An arginine in the C-terminal loop of the target stood out at this binding site, since the starting nanobody (VHH) engaged it through its charge, its side-chain surface and its backbone. The target was a winged helix-turn-helix domain-containing protein from the Rhizobium/Agrobacterium group. All structures and outcomes described here were computed, and none was confirmed by experiment.

Target sequence: MTTKIERIRQHFLSGRSLTQLEAIGLYGAFRLAARVHELKASGMKIDTKMKEDPNGSPYAEYSLRSARVR

Starting binder sequence: EVQLVESGGGLVQPGGSLRLSCAASGFTFNSRIIIGWVRRAPGKGEELVARLDLADGKTSYADSVKGRFTISADISKNTAYLQMNSLRVEDTAVYYCAKLILGYSGGEIFYALWGQGTLVTVSS

Here is the predicted structure of the unmutated complex.
């Protein structure tokens, strides 16, 4: 029995980004920003990239913080 | 309650040495783990200075520290280390131990877990 927050945690730990629409479709998670806030509070470094959909509306894409090599 | 806890920071003179430790709890070092050391100087961005892939023991170092710093791990103690030699004033930073993962599409590395850091001050 894996909670929605744990499924979202594992999604990030697989090296993939996540949007609100993807979270609904994959995990039934309607409040991704709240889950990301909880994961950050537990020590995860999650960054937000603002993107635009085809209609020009902004949405957030979340991912683990990228490590800069060199 | 998965965490990394750094220790061993302090004040040291230029040319000196210091050894940092990073104890893992809530997970066990194994061949699927990549460990890194990241530093953040005041007013500067984050720099990944060393990484160690536990699968094959391969290491990688930033040019700024190559030849001076050595990353290692003791799997039996669930602990990673950073040996810092020939320290310079520009090495002054908060040093973080991190668990790293490779991105799904390859070529990119992400911080999966990050400690609270230990301060290293290099000053005459």
């Amino acid at each position: 029995m894996t909670t929605k927050i744990e499924r979202i945690r594992q999604h990030f730990l697989s090296g993939r980004s996540l949007t609100q629409l993807e979270a609904i479709g994959l995990y039934g998670a309607f409040r991704l920003a709240a889950r990301v806030h909880e994961l950050k509070a537990s020590g995860m470094k999650i960054d937000t990239k603002m993107k635009e959909d085809p209609n020009g509306s902004p949405y957030a894409e979340y991912s683990l913080r990228s490590a800069r090599v060199r | 309650e998965v965490q990394l806890v750094e220790s061993g920071g302090g004040l040291v003179q230029p040319g000196g040495s210091l050894r940092l430790s990073c104890a893992a709890s809530g997970f066990t070092f194994n061949s699927r783990i990549i460990i890194g050391w990241v530093r953040r100087a005041p007013g500067k961005g984050e720099e990944l200075v060393a990484r160690l892939d536990l699968a094959d023991g391969k290491t990688s170092y930033a040019d700024s520290v190559k030849g001076r710093f050595t990353i290692s791990a003791d799997i039996s103690k669930n602990t990673a280390y950073l040996q810092m030699n020939s320290l310079r004033v520009e090495d002054t930073a908060v040093y973080y131990c991190a668990k790293l993962i490779l991105g799904y599409s390859g070529g990119e590395i992400f911080y999966a877990l990050w400690g609270q850091g230990t301060l290293v001050t290099v000053s005459s």

Residues were numbered sequentially along each chain, without an antibody scheme. In the starting model, binder E46 formed a salt bridge with that arginine, target R65, while binder R40 placed a like charge nearby. CDR3 supplied most of the interface: its residues Y104, I109 and Y111 made backbone hydrogen bonds with target G15, A67 and R65, respectively. Framework residue W114 rested against target K45. Each round tested one replacement against the baseline, meaning the best design up to that point.

In round 1, under E108T, the predicted affinity of the binder moved downward. The CDR3 glutamate had formed a hydrogen bond with target S66, and the shorter threonine may have been unable to reach this partner. The variant could not be placed reliably on the target, and E108 was kept.

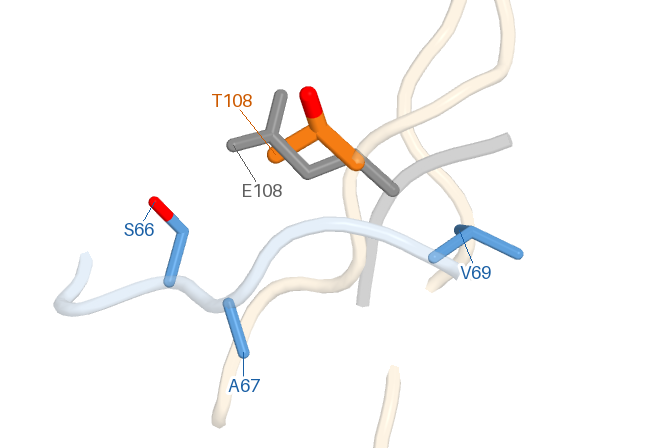
E108T near target S66, A67 and V69, with the old side chain in gray, the new one in orange and target residues in blue. These views use one predicted model apiece and draw its polar contacts as dashes; a bond that most other predictions lack is treated as absent in the text.

In round 2, the Y111L variant, set against the baseline, was a weaker predicted binder. Besides its backbone hydrogen bond, the CDR3 tyrosine had lain along target R65, S66 and A67. Leucine gave no dependable binding geometry, which suggested that a smaller aliphatic group could not stand in for a broad ring on this stretch of loop. Tyrosine stayed.

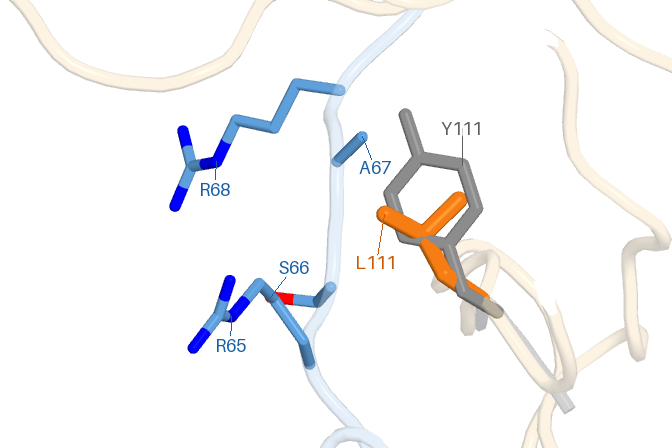
Y111L beside target R65, S66, A67 and R68.

With I109D in place in round 3, the binder underperformed the baseline in the prediction. Isoleucine had both paired with the backbone of target A67 and packed against that residue. A charged aspartate is a poor partner for an alanine methyl group, so lost nonpolar contact was a plausible cause, although the position of the variant was uncertain. The replacement was set aside.

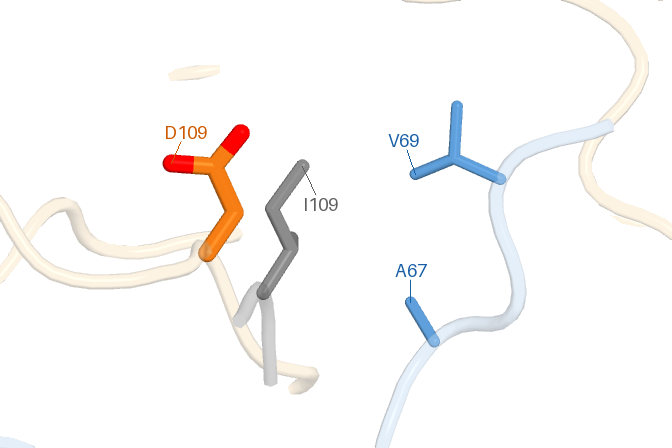
I109D laid onto the earlier design's pose, with target A67 and V69.

In round 4, E108G was examined, and predicted binding was diminished by it. Glycine has no side chain to offer target S66 and also makes a loop more flexible. With no trustworthy model of the complex, these effects could not be separated. The starting design remained the baseline.

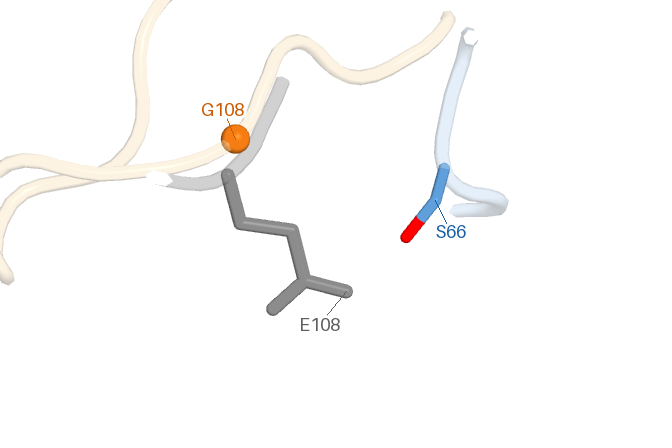
E108G next to target S66.

Round 5 tested Y111W, a probable impairment according to the prediction. Tryptophan retained an aromatic surface where tyrosine had covered target R65 through A67, yet the variant had no well-defined placement. Aromatic character alone therefore seemed insufficient, and the size or hydroxyl group of tyrosine may have mattered. Y111 was retained.

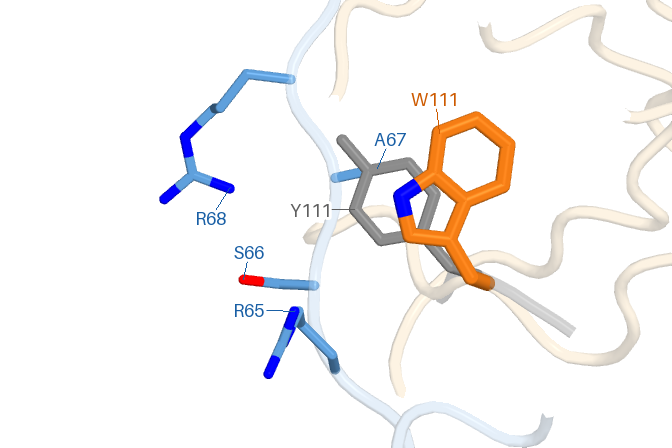
Y111W alongside target R65, S66, A67 and R68.

Under F110L in round 6, the interface was predicted to become stronger. The CDR3 phenylalanine had packed against target G15, L64 and S66, and leucine touched the same residues, so the contacts did not explain the gain. A smaller, more adaptable hydrophobic side chain may have fitted more comfortably between these loop segments. The variant became the baseline.

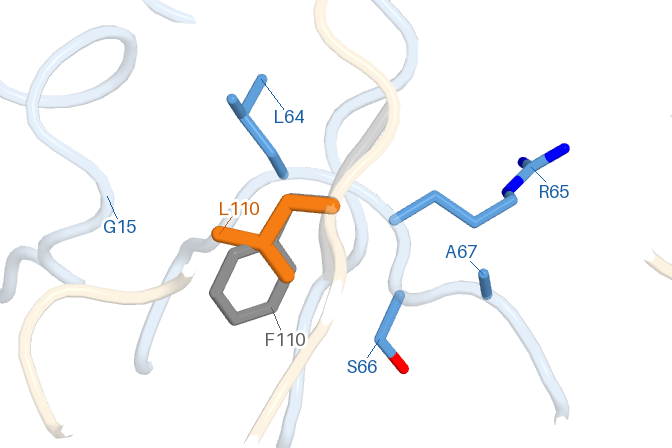
F110L among target G15, L64, R65, S66 and A67.

In round 7, under L110P, the predicted affinity moved sharply downward. Leucine had lain against target G15, L64 and S66, whereas the proline variant could not be positioned with confidence. Proline restricts the main chain and lacks an amide hydrogen, which probably suited it poorly to a place between binder I109 and Y111, both paired with the target backbone. L110 was kept.

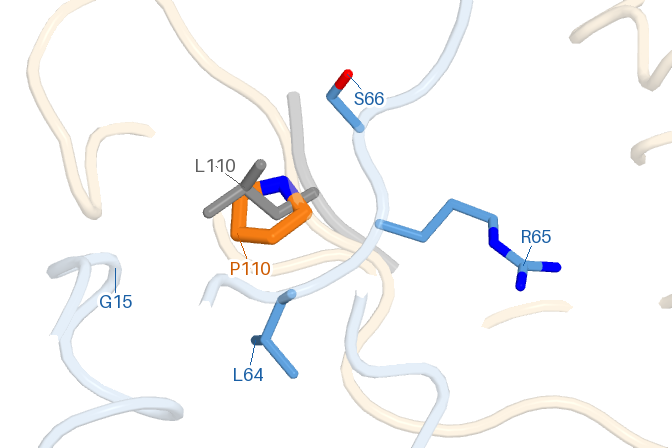
L110P superimposed on the earlier design's pose, with target G15, L64, R65 and S66.

In round 8, the G103S variant, set against the baseline, was a stronger predicted binder. This CDR3 position only grazed target G15, both before and after the replacement, so no new contact accounted for the result. Serine may have helped by narrowing the range of conformations open to the loop. G103S was carried forward.

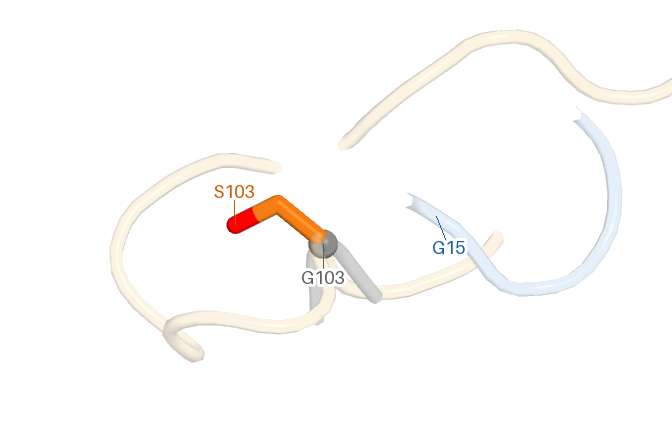
G103S near target G15.

With L102R in place in round 9, the binder outperformed the baseline in the prediction. Like the leucine before it, this CDR3 arginine made only marginal contact with target G15, and the changes appeared elsewhere. Binder R51 gained packing against target V69, binder L100 met target A67, and binder D63 formed a backbone hydrogen bond with target R70. Meanwhile, binder I109 and L110 lost their packing against target A67 and S66, respectively. The benefit thus appeared indirect, perhaps arising from a shift that engaged more of the target's C-terminal tail. L102R joined the baseline.

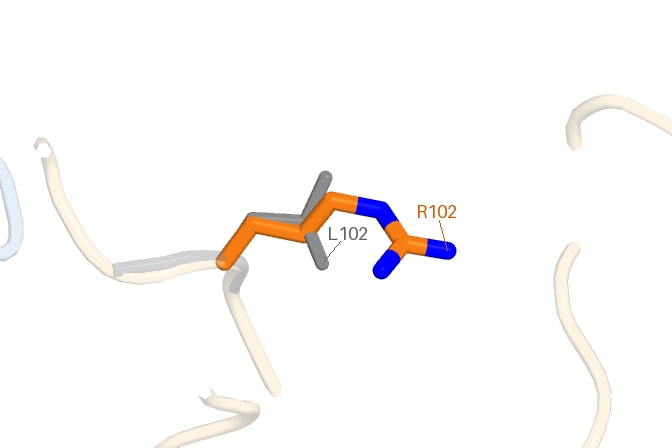
L102R, with no target residue close enough to be drawn.

In round 10, I101V was examined, and predicted binding was diminished by it. The CDR3 isoleucine had packed against L13 in a target helix, while valine, one carbon smaller, merely brushed target L13, G15 and L64. Binder L110 regained contact with target S66, but binder R51 and L100 lost their packing on the tail, and binder E108 lost its hydrogen bond. The reach of isoleucine seemed to help seat the wider interface, and it was retained.

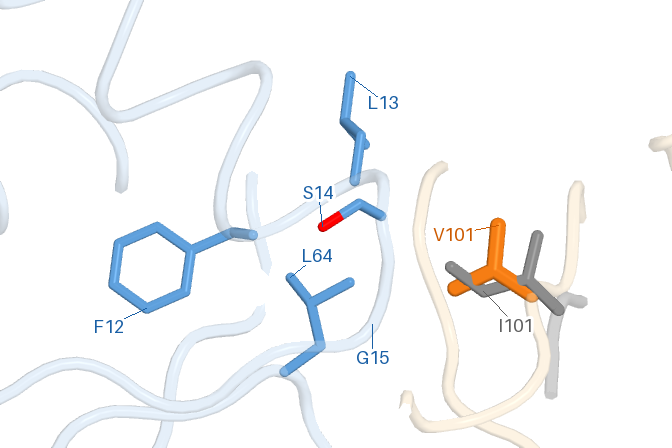
I101V facing target F12, L13, S14, G15 and L64.

Round 11 tested I101L, a probable impairment that was predicted to be large. Leucine preserved the packing against target L13 and added target L64, while binder R51 lost its contact with target V69. These modest changes did not account for so large a decline. Since leucine and isoleucine are isomers, side-chain shape was the likelier issue. The baseline was unchanged.

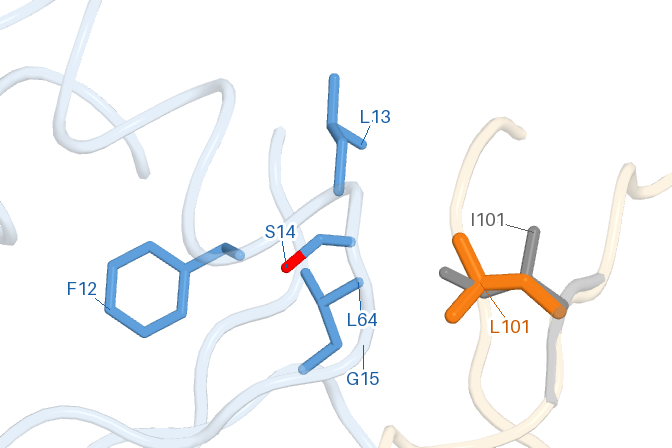
I101L facing target F12, L13, S14, G15 and L64.

Under Y111P in round 12, the interface was predicted to become much weaker. No reliable arrangement of the complex emerged. Proline could not supply the broad surface that tyrosine had laid over target R65 through A67, and it probably also disrupted the backbone pairing with target R65. The replacement was discarded.

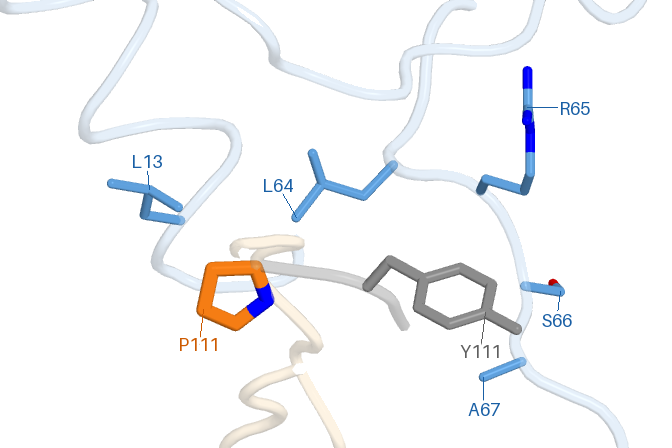
Y111P laid onto the earlier design's pose, with target L13 and L64 through A67.

In round 13, under L110D, the computed affinity moved far downward. The baseline leucine had rested on target G15 and L64, and the placement of the aspartate variant was unresolved. A carboxylate in that spot would presumably have given up water without finding a compensating polar partner. Leucine stayed.

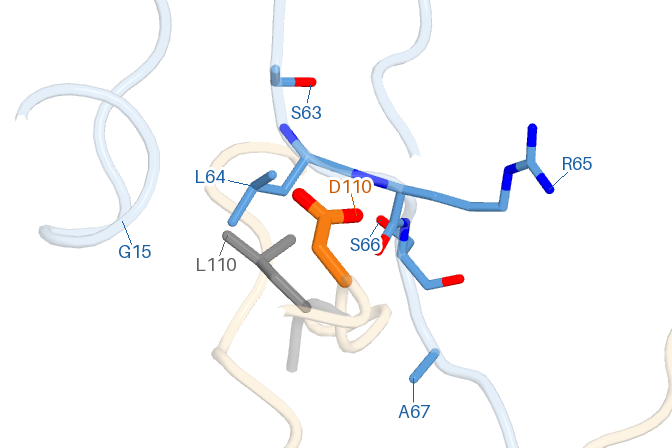
L110D superimposed on the earlier design's pose, with target G15 and S63 through A67.

In round 14, the Y111D variant, set against the baseline, was a far weaker predicted binder. Although an acid near target R65 might have seemed complementary, the variant yielded no credible bound geometry. Aspartate was probably too small and too polar to replace the packing of the tyrosine ring along target R65, S66 and A67. Y111 was again kept.

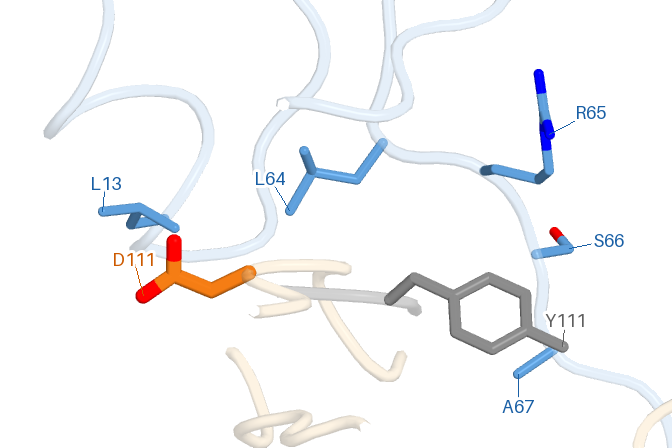
Y111D overlaid on the earlier design's pose, with target L13 and L64 through A67.

With I109D in place in round 15, the binder outperformed the baseline in the prediction, reversing the result of round 3. Aspartate preserved the backbone hydrogen bond with target A67 and added no contact that explained the gain. Isoleucine had stopped packing against that alanine in round 9, so the position may by then have been more exposed and better suited to a charged group. Which of the intervening replacements enabled the reversal was not isolated. I109D was carried forward.

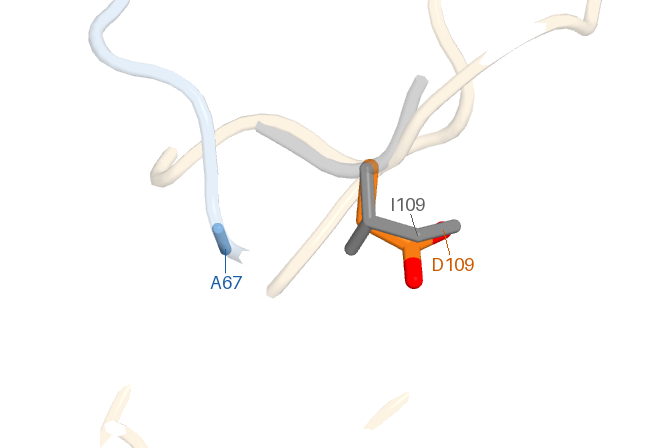
I109D next to target A67.

In round 16, L110Y was examined, and predicted binding was greatly diminished by it. Tyrosine maintained the contacts of leucine with target G15 and L64 and extended them to target R65 and S66, so touching more residues brought no advantage. Together with the earlier preference for leucine over phenylalanine, this suggested that a bulky ring fitted poorly here, with the hydroxyl perhaps adding a cost of burial. L110 was retained.

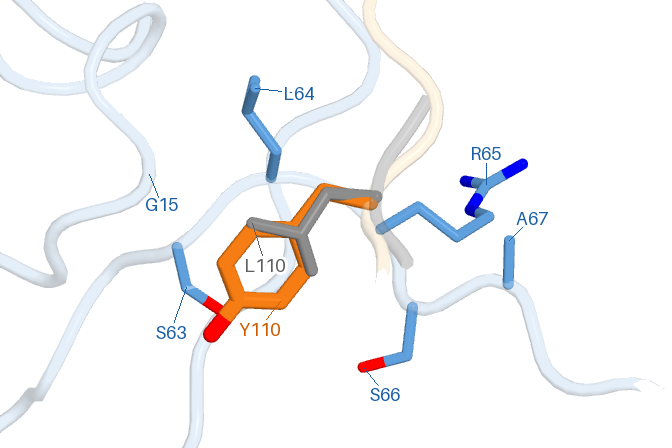
L110Y among target G15 and S63 through A67.

Round 17 tested E108T on the updated baseline, a probable wash according to the prediction. The hydrogen bond from glutamate to target S66 gave way to a glancing contact from threonine. The same replacement had been harmful in round 1, so the more extensive interface may have come to depend less on this bond. With no gain, E108 was kept.

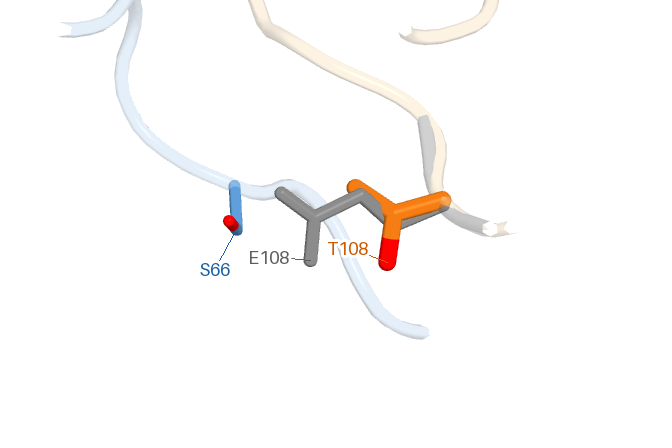
E108T beside target S66.

The best design overall was that of round 15, which combined L102R, G103S, I109D and F110L and ranked far above the start in predicted binding.

Final binder sequence: EVQLVESGGGLVQPGGSLRLSCAASGFTFNSRIIIGWVRRAPGKGEELVARLDLADGKTSYADSVKGRFTISADISKNTAYLQMNSLRVEDTAVYYCAKLIRSYSGGEDLYALWGQGTLVTVSS

Its interface was modelled with confidence. The CDR3 backbone hydrogen bonds persisted, as did the salt bridge from binder E46 to target R65. The target's tail also lay against the body of the nanobody, where framework L48 contacted target A67, R68 and V69, and CDR2 residues R51 and S60 met target V69.

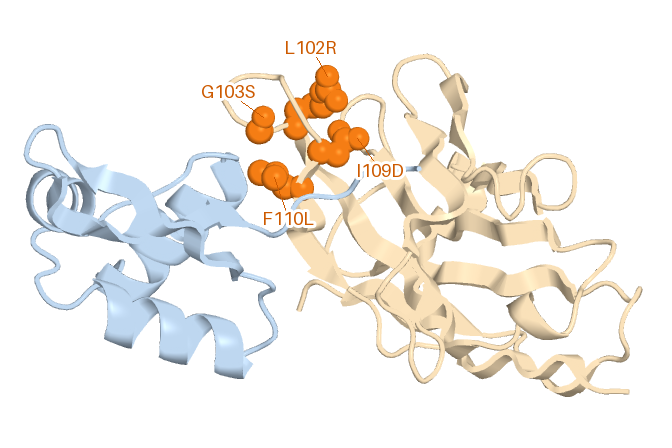
The whole final complex, with the target in pale blue, the binder in pale orange and the side chains that differ from the start as orange spheres.

Taken together, the predictions favored a binder whose CDR3 paired with the backbone of target G15, R65 and A67 and presented closely fitted side chains at positions 101, 110 and 111. Isoleucine was preferred at 101, against target L13, where even valine and leucine fell short. Leucine was preferred at 110, against target G15 and L64, over the larger aromatic rings. Tyrosine at 111, along target R65 through A67, surpassed every alternative tried. Proline and aspartate were strongly disfavored at both 110 and 111.

At the margin of the interface, the predictions favored arginine at binder position 102 and serine at 103, apparently for indirect reasons. Other preferences depended on context: glutamate at 108 mattered in the starting design but was later matched by threonine, and aspartate at 109 helped only in a design whose isoleucine no longer packed against target A67. Binder E46, Y104, W114 and the residues cradling the tail completed the modelled interface, but they were never varied, so their side-chain preferences remained untested.